# Redesigning a nanobody against an IclR family regulator

The target is an IclR family transcriptional regulator from Pseudomonadota.

Target sequence: MLRAFALLELVAGADAPATLEALTRASGLPKPTVYRILRLLIRGGLVQRGAFDKRYGVGPRTSDLALTVQMRSPGRAERHAILARLVAQIGETCNLTMPDGDAVVYLDRVETAAKVRLHMDIGSRVPMHCTASGKLFLAQLPAARVRRILGSGPLKRFTERTITSVDALERELRKIRASGIGADSGEFLDGSVCLAVPVVDARGRLCAAVAVHGPAPRMTLKKGYEFLPAMRHAAAEIAALLAAPH

Starting nanobody, numbered sequentially: EVQLLESGGGEVQPGGSLRLSCAASGFTDDGYSMSWYRQAPGKQREWVSTINTFQIEAYAESVKGRFTISRDNAKNTLYLQMSSLRAEDTAVYYCAADQSRLYFDGLDDDDEDAYWGQGTLVTVKP

Folding the sequences together gives this model.
Amino acid sequence: MLRAFALLELVAGADAPATLEALTRASGLPKPTVYRILRLLIRGGLVQRGAFDKRYGVGPRTSDLALTVQMRSPGRAERHAILARLVAQIGETCNLTMPDGDAVVYLDRVETAAKVRLHMDIGSRVPMHCTASGKLFLAQLPAARVRRILGSGPLKRFTERTITSVDALERELRKIRASGIGADSGEFLDGSVCLAVPVVDARGRLCAAVAVHGPAPRMTLKKGYEFLPAMRHAAAEIAALLAAPH
Amino acid sequence: EVQLLESGGGEVQPGGSLRLSCAASGFTDDGYSMSWYRQAPGKQREWVSTINTFQIEAYAESVKGRFTISRDNAKNTLYLQMSSLRAEDTAVYYCAADQSRLYFDGLDDDDEDAYWGQGTLVTVKP
Repeated sequence: MLRAFALLELVAGADAPATLEALTRASGLPKPTVYRILRLLIRGGLVQRGAFDKRYGVGPRTSDLALTVQMRSPGRAERHAILARLVAQIGETCNLTMPDGDAVVYLDRVETAAKVRLHMDIGSRVPMHCTASGKLFLAQLPAARVRRILGSGPLKRFTERTITSVDALERELRKIRASGIGADSGEFLDGSVCLAVPVVDARGRLCAAVAVHGPAPRMTLKKGYEFLPAMRHAAAEIAALLAAPH
Repeated sequence: EVQLLESGGGEVQPGGSLRLSCAASGFTDDGYSMSWYRQAPGKQREWVSTINTFQIEAYAESVKGRFTISRDNAKNTLYLQMSSLRAEDTAVYYCAADQSRLYFDGLDDDDEDAYWGQGTLVTVKP
């Protein structure tokens, strides 16, 4: 157990993908033992081996964990300031969200100064199928994986506008996949309008979303679409914080 | 079942242009990110560009402004438009497809392996 974690640390700490021989030397373990542990780490998604060079690097599961740690780490004040500037520019509440299992989690929030506003508790878990961020997260996935997460339906109804059929949701997700914009007009909460745009890393992988939401009739989908350039700029600034050296 | 086939490689003069294609088959939907990688003789394979499921493009610093990735979902085809080619762009170019996933979605997914093409050679003559 601890030997597998130590080997993962060697893989993650290397300047470049490592050979089996290099990992054997660095670990001090017998080569057959290193090979067996690496196979287990690959099966778990923690390590991956290059198809052509046969070198070992960090797997997608380890990358996902590292992104989660970064989102909760010392960059928080800087990304909060980015959200605050966005709210000052557009006049509506903005959130930074991430997926957590089958739900959306609010990592950060800056509220509008407007007298009438929608309030969502930070740290709340909200459903994916009826929220702007949640539908955006689902839209990146193959349809088969979406069905494994959501099941066969019917999906829980929150309002008269909630999509409750998995087939209908898949049609909505295809539209979101094409546009790159998550949208929710009263699907989770009556009188709420939300849009979300992806936060992507330097390799194009979605790791979070920047969302705007506010009360109808002040907030509309049309107004939300006018905010997209500002929202995308904020998302790019947050993405740049994730790529900064530490 | 999933197959990726690159084409469009060849010889070109410095400053020239080429368009690579990757024909994809066996996909049941378009929930995959598509990428180009390249491998020069004696070097490690390096990432060139990705277009994700939202059509957001990402580029390695060495090709930014010179290469353009695109995909035609109707034809299941990935493209790489290369311009202002340099000698250091000489490599075998590979198409790849990766299934996207959520962090901690609670699913164990044994079919998350990437799919790779066989490659197409690009040679930029000195």

All structures and binding effects here are computed, not measured.

## Trial 1: p.Tyr103Arg

In the binder's CDR3, Tyr103 grazes the target from Met98 to Gly101. With arginine, predicted affinity is essentially unchanged, and the starting design remains the reference. Arg103 skims much the same surface, which may explain the tie.

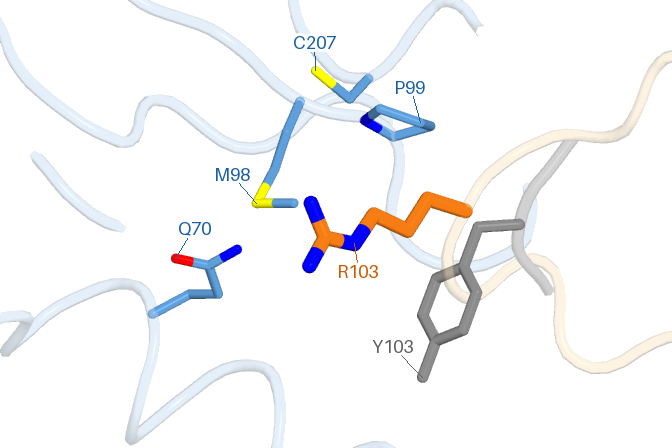
The p.Tyr103Arg replacement, with the old side chain gray, the new one orange, and target Gln70, Met98, Pro99 and Cys207 blue. Only one of the repeated predictions is pictured each time, with dashes for its possible hydrogen bonds; the text follows the consensus of the predictions, so the two can differ.

## Trial 2: p.Gly31Tyr/p.Thr53Tyr

Gly31 in CDR1 brushes target Gln140, Leu141 and Pro142, while Thr53 in CDR2 rests against target Gln140 and Arg177. Two tyrosines here are expected to reduce affinity sharply and are dropped. The binder can no longer be placed reliably. Crowding is plausible, but either ring could be responsible.

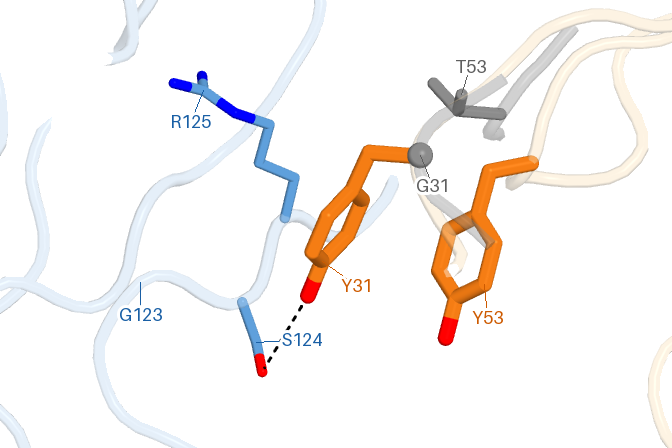
The p.Gly31Tyr/p.Thr53Tyr pair, with target Gly123, Ser124 and Arg125.

## Trial 3: p.Ser100Ala/p.Gly106Asp

Within CDR3, Ser100 lies against target Gln140, and Gly106 has no lasting partner. Predicted affinity is higher with this pair, which enters the reference.

Ala100 keeps the Gln140 contact, and Asp106 stays free. Nearby, binder Gln99 hydrogen-bonds to target Arg145, binder Arg101 meets target Pro60, and binder Tyr103 pairs its backbone with target Gly101. The loop may sit better, though neither replacement can be credited alone.

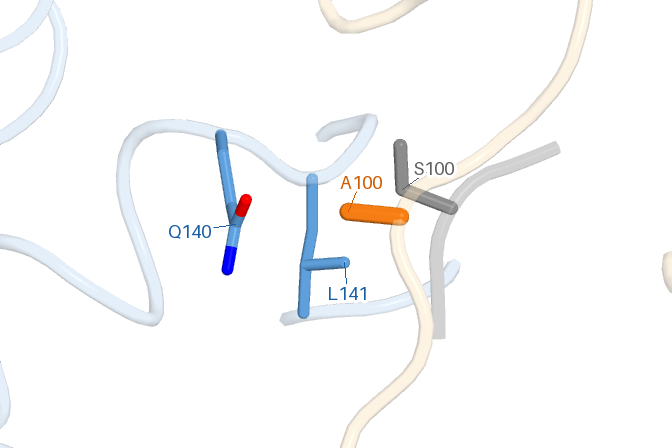
The p.Ser100Ala replacement beside target Gln140 and Leu141.

## Trial 4: p.Gly31Met/p.Ala100Tyr

Binder Gly31 and Ala100 both border target Gln140, the alanine more closely. Enlarging them is predicted to destabilize the complex greatly, so the reference stands. No dependable binding arrangement emerges, perhaps because one or both sites lack room.

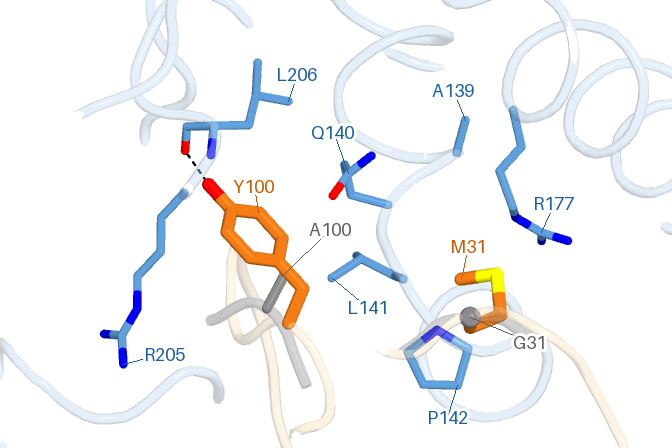
The p.Gly31Met/p.Ala100Tyr pair amid target residues including Gln140, Pro142, Arg177 and Arg205.

## Trial 5: p.Gly31Lys/p.Leu102Gln

Binder Gly31 lightly contacts the target around Gln140 and Arg177, and Leu102 in CDR3 nestles among target Pro99, Met128, Phe137 and Leu141. This variant is expected to be a far weaker binder and is discarded.

Its placement is uncertain. Glutamine probably suits that hydrophobic patch poorly, and lysine may be too large, but their effects cannot be separated.

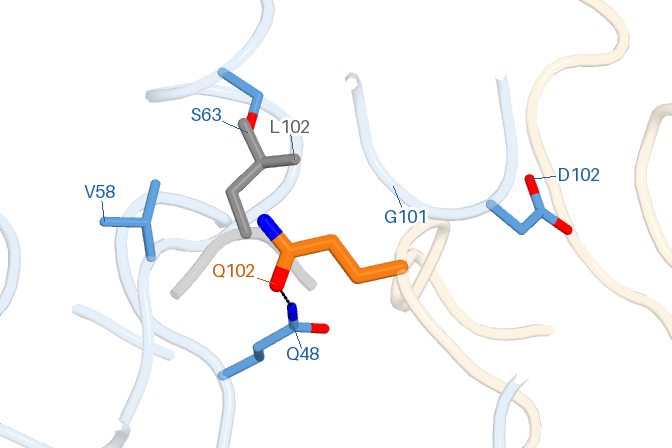
The p.Leu102Gln replacement, with target Gln48, Val58, Ser63, Gly101 and Asp102.

## Trial 6: p.Arg101Tyr

Arg101 in CDR3 leans on target Pro60. Tyrosine is predicted to diminish binding, so arginine stays. The ring only skims target Asp64 and Gln140, while binder Thr53, Leu102 and Tyr103 lose interactions with target Arg177, Met128 and Gly101, respectively. A flexible, positive side chain may fit better near the acidic Asp64.

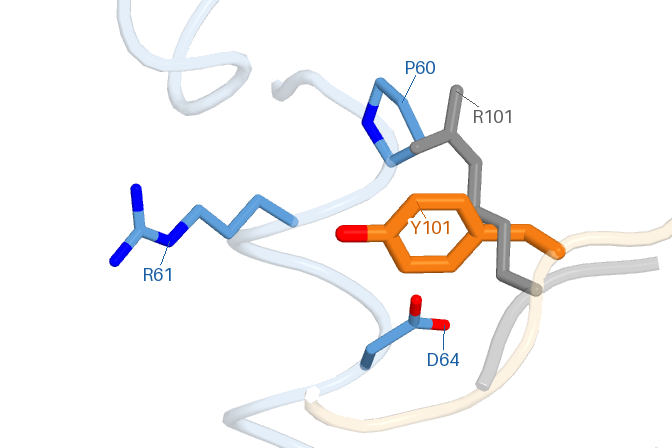
The p.Arg101Tyr replacement near target Pro60, Arg61 and Asp64.

## Trial 7: p.Leu107Asp

In the reference, CDR3's Leu107 has no persistent target contact. Predicted affinity is lower with aspartate, and the variant is set aside. Asp107 finds no partner either, and the binder shifts, losing packing against target Pro60, Met128 and Arg177. The cost therefore seems indirect.

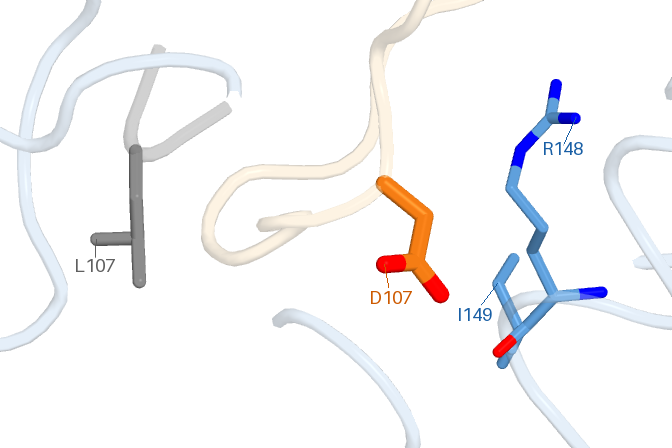
The p.Leu107Asp replacement, with target Arg148 and Ile149.

## Trial 8: p.Tyr103Leu/p.Leu107Asp

Binder Tyr103 lies against target Asp64, Leu67, Thr68 and Met98 and shares a backbone hydrogen bond with target Gly101. Binder Leu107 is unengaged. Together, the replacements are expected to enhance affinity, giving a new reference.

Leu103 retains most of that packing but loses the hydrogen bond, and Asp107 now forms a salt bridge with target Arg148. Binder Arg101 and Phe104 engage target Asp64, and binder Leu102 reaches target Ile149. Since Asp107 alone is unfavorable, the smaller Leu103 may let the loop settle where its charges can pair.

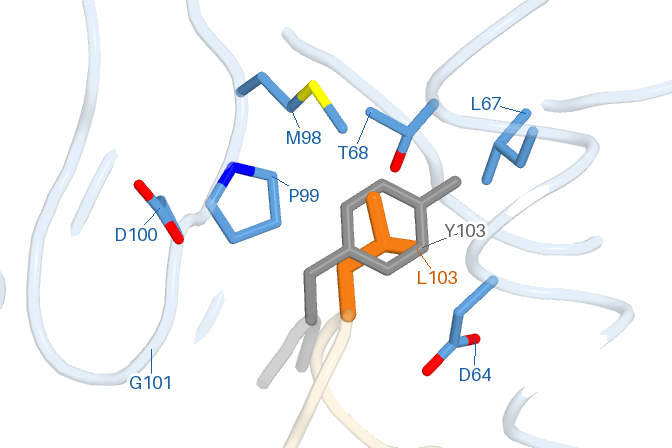
The p.Tyr103Leu replacement among target residues including Asp64, Leu67, Thr68 and Met98.

## Trial 9: p.Thr53Tyr/p.Leu103His

Binder Thr53 contacts target Gln140 and Arg177, hydrogen-bonding to the former's backbone. Binder Leu103 touches target Asp64, Leu67 and Met98. Predicted affinity is much lower for this pair, and the reference holds.

No trustworthy arrangement results. Both variants carrying Tyr53 fare badly, which suggests crowding, although the more polar His103 could contribute.

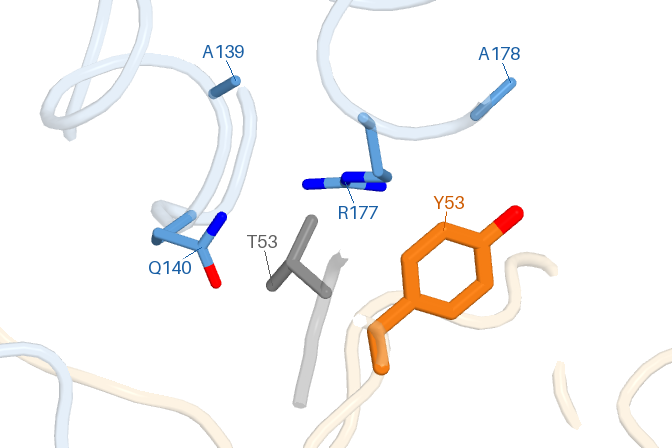
The p.Thr53Tyr replacement, with target Ala139, Gln140, Arg177 and Ala178.

## Trial 10: p.Gln99Ala

Early in CDR3, Gln99 rests on target Pro142. Trimming it to alanine is predicted to stabilize the complex, and the replacement is kept.

Ala99 makes only faint contact, but target Arg145 trades its salt bridge with binder Asp105 for one with Asp108 and bonds to the backbone of binder Ala100. The shorter side chain may give that arginine room to approach.

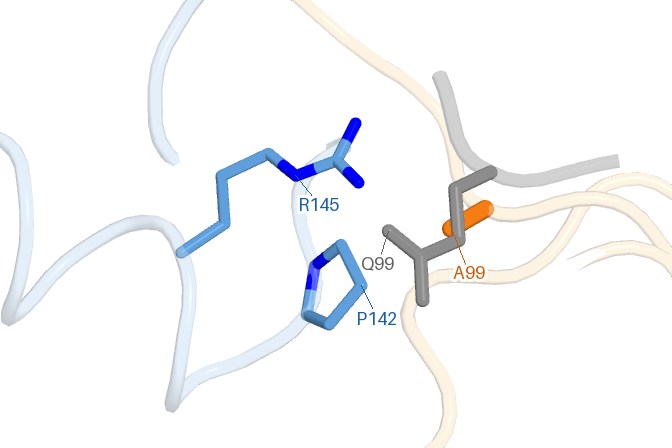
The p.Gln99Ala replacement beside target Pro142 and Arg145.

## Trial 11: p.Asp108Tyr

Asp108 in CDR3 now holds that salt bridge with target Arg145. Tyrosine is predicted to boost binding and joins the reference.

Tyr108 merely grazes Arg145, which pairs with binder Asp105 again and releases the Ala100 backbone. These contacts do not readily explain the gain.

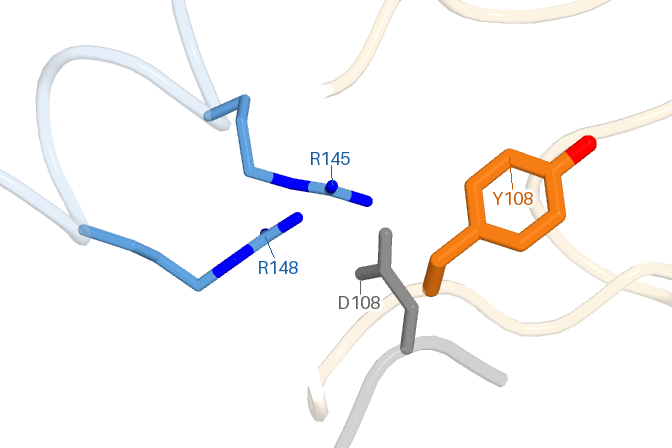
The p.Asp108Tyr replacement, with target Arg145 and Arg148.

## Trial 12: p.Asp107Thr

By now, binder Asp107 only brushes target Arg145 and Arg148. Threonine leaves predicted affinity about level and is not adopted. Thr107 hydrogen-bonds to both arginines, but the binder's framework residues Gln44 and Arg45 lose interactions with target Pro17 and Phe52. Gains and losses may cancel.

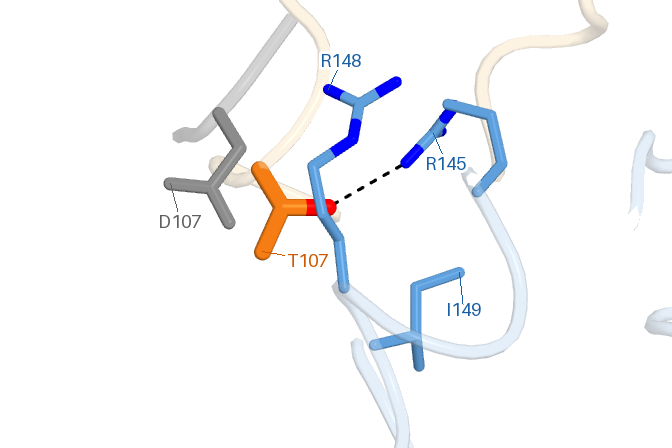
The p.Asp107Thr replacement near target Arg145, Arg148 and Ile149.

## Trial 13: p.Ala100Tyr/p.Asp107Glu

Binder Ala100 fits against target Gln140 and Leu141, while binder Asp107 lies loosely by target Arg145 and Arg148. The pair is expected to reduce affinity greatly and is rejected.

Tyr100 exchanges Leu141 for target Arg205, Glu107 hardly reaches Arg148, and interactions with target Pro17, Arg61 and Arg177 are lost. Tyrosine's bulk is the likelier culprit, echoing trial 4, though neither trial isolates it.

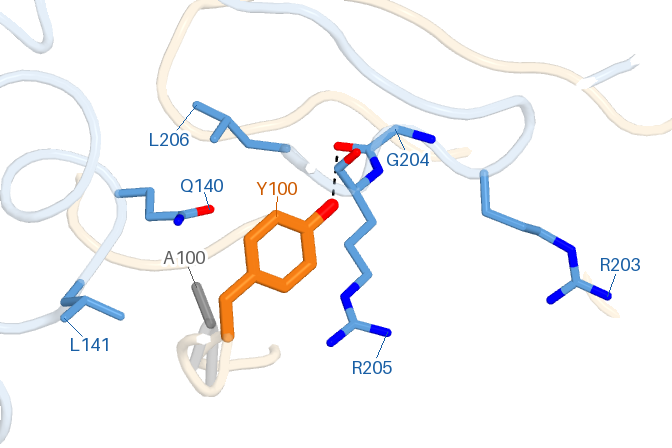
The p.Ala100Tyr replacement among target Gln140, Leu141 and Arg203 through Leu206.

## Trial 14: p.Thr53Val/p.Phe104Gly

Binder Thr53 touches target Gln140. Phe104 in CDR3 covers Arg61, Asp64 and Leu65 on a target helix, with a backbone hydrogen bond to Asp64. The variant is expected to bind about equally well, leaving the reference in place.

Val53, close to threonine in size, contacts target Gln140 and Arg177, while Gly104 gives up most of the helix contact. Either the ring matters little or other gains compensate.

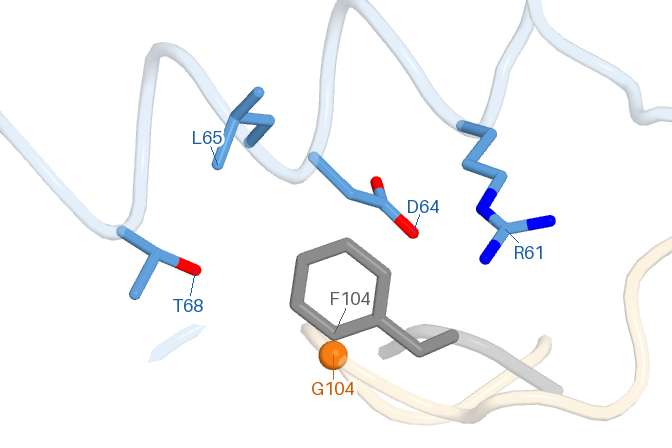
The p.Phe104Gly replacement beside target Arg61, Asp64, Leu65 and Thr68.

## Trial 15: p.Phe104Gly/p.Asp105Ser

Binder Phe104 lies on that same helix, and its neighbor Asp105 forms a salt bridge with target Arg145. Predicted affinity hardly moves, and neither replacement is retained.

Both new residues largely disengage, but binder Ala100 bonds to Arg145 through its backbone and binder Tyr108 reaches target Arg61. Other parts of the loop seem able to fill in.

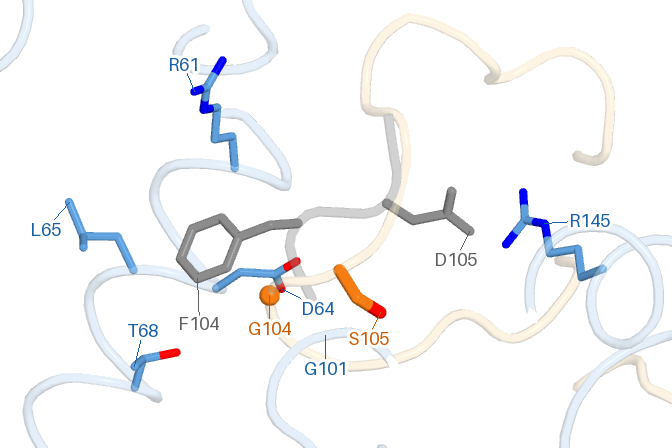
The p.Phe104Gly/p.Asp105Ser pair, with target residues including Arg61, Asp64, Leu65 and Arg145.

## The resulting design

The overall best is the design from trial 11, p.Gln99Ala/p.Ser100Ala/p.Tyr103Leu/p.Gly106Asp/p.Leu107Asp/p.Asp108Tyr. Its interface is modelled with confidence, and it is expected to be a far stronger binder than the starting nanobody.

Final sequence: EVQLLESGGGEVQPGGSLRLSCAASGFTDDGYSMSWYRQAPGKQREWVSTINTFQIEAYAESVKGRFTISRDNAKNTLYLQMSSLRAEDTAVYYCAADAARLLFDDDYDDDEDAYWGQGTLVTVKP

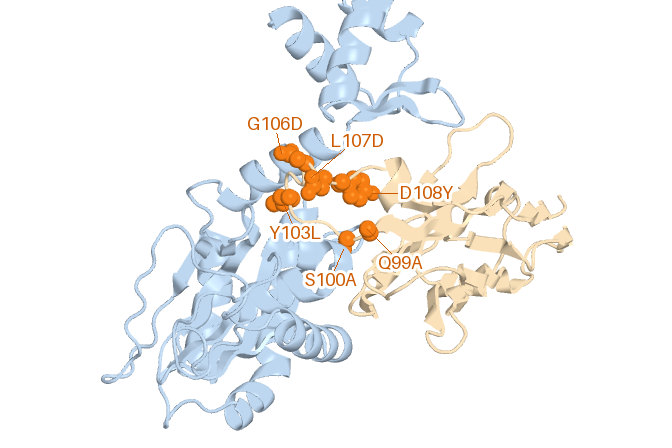
The whole final complex, with the target pale blue, the binder pale orange and the replaced side chains as orange spheres.

## What this target wants

The predictions favor a binder with hydrophobic anchors. In CDR2, Phe54 sits among target residues including Leu136, Pro198 and Leu206, and binder Ile56 meets target Pro198 and Val200, though no trial varies either anchor. In CDR3, Leu102 covers target Met128, Leu141 and Ile149, and binder Leu103 lies against target Met98.

Complementary charges surround these anchors. Binder Arg101 pairs with target Asp64, binder Asp30 with target Arg177, and binder Asp105 and Asp113 with target Arg145. Not every contact appears essential, since binder Phe104 and Asp105 can go together with little predicted effect.

The predictions also favor compact binder residues near target Gln140 to Pro142: glycine at 31, threonine or valine at 53, and alanine at 99 and 100. They argue against tyrosine at 101 and, on the evidence of paired replacements only, against a polar residue at 102 or bulky side chains at 31, 53 and 100.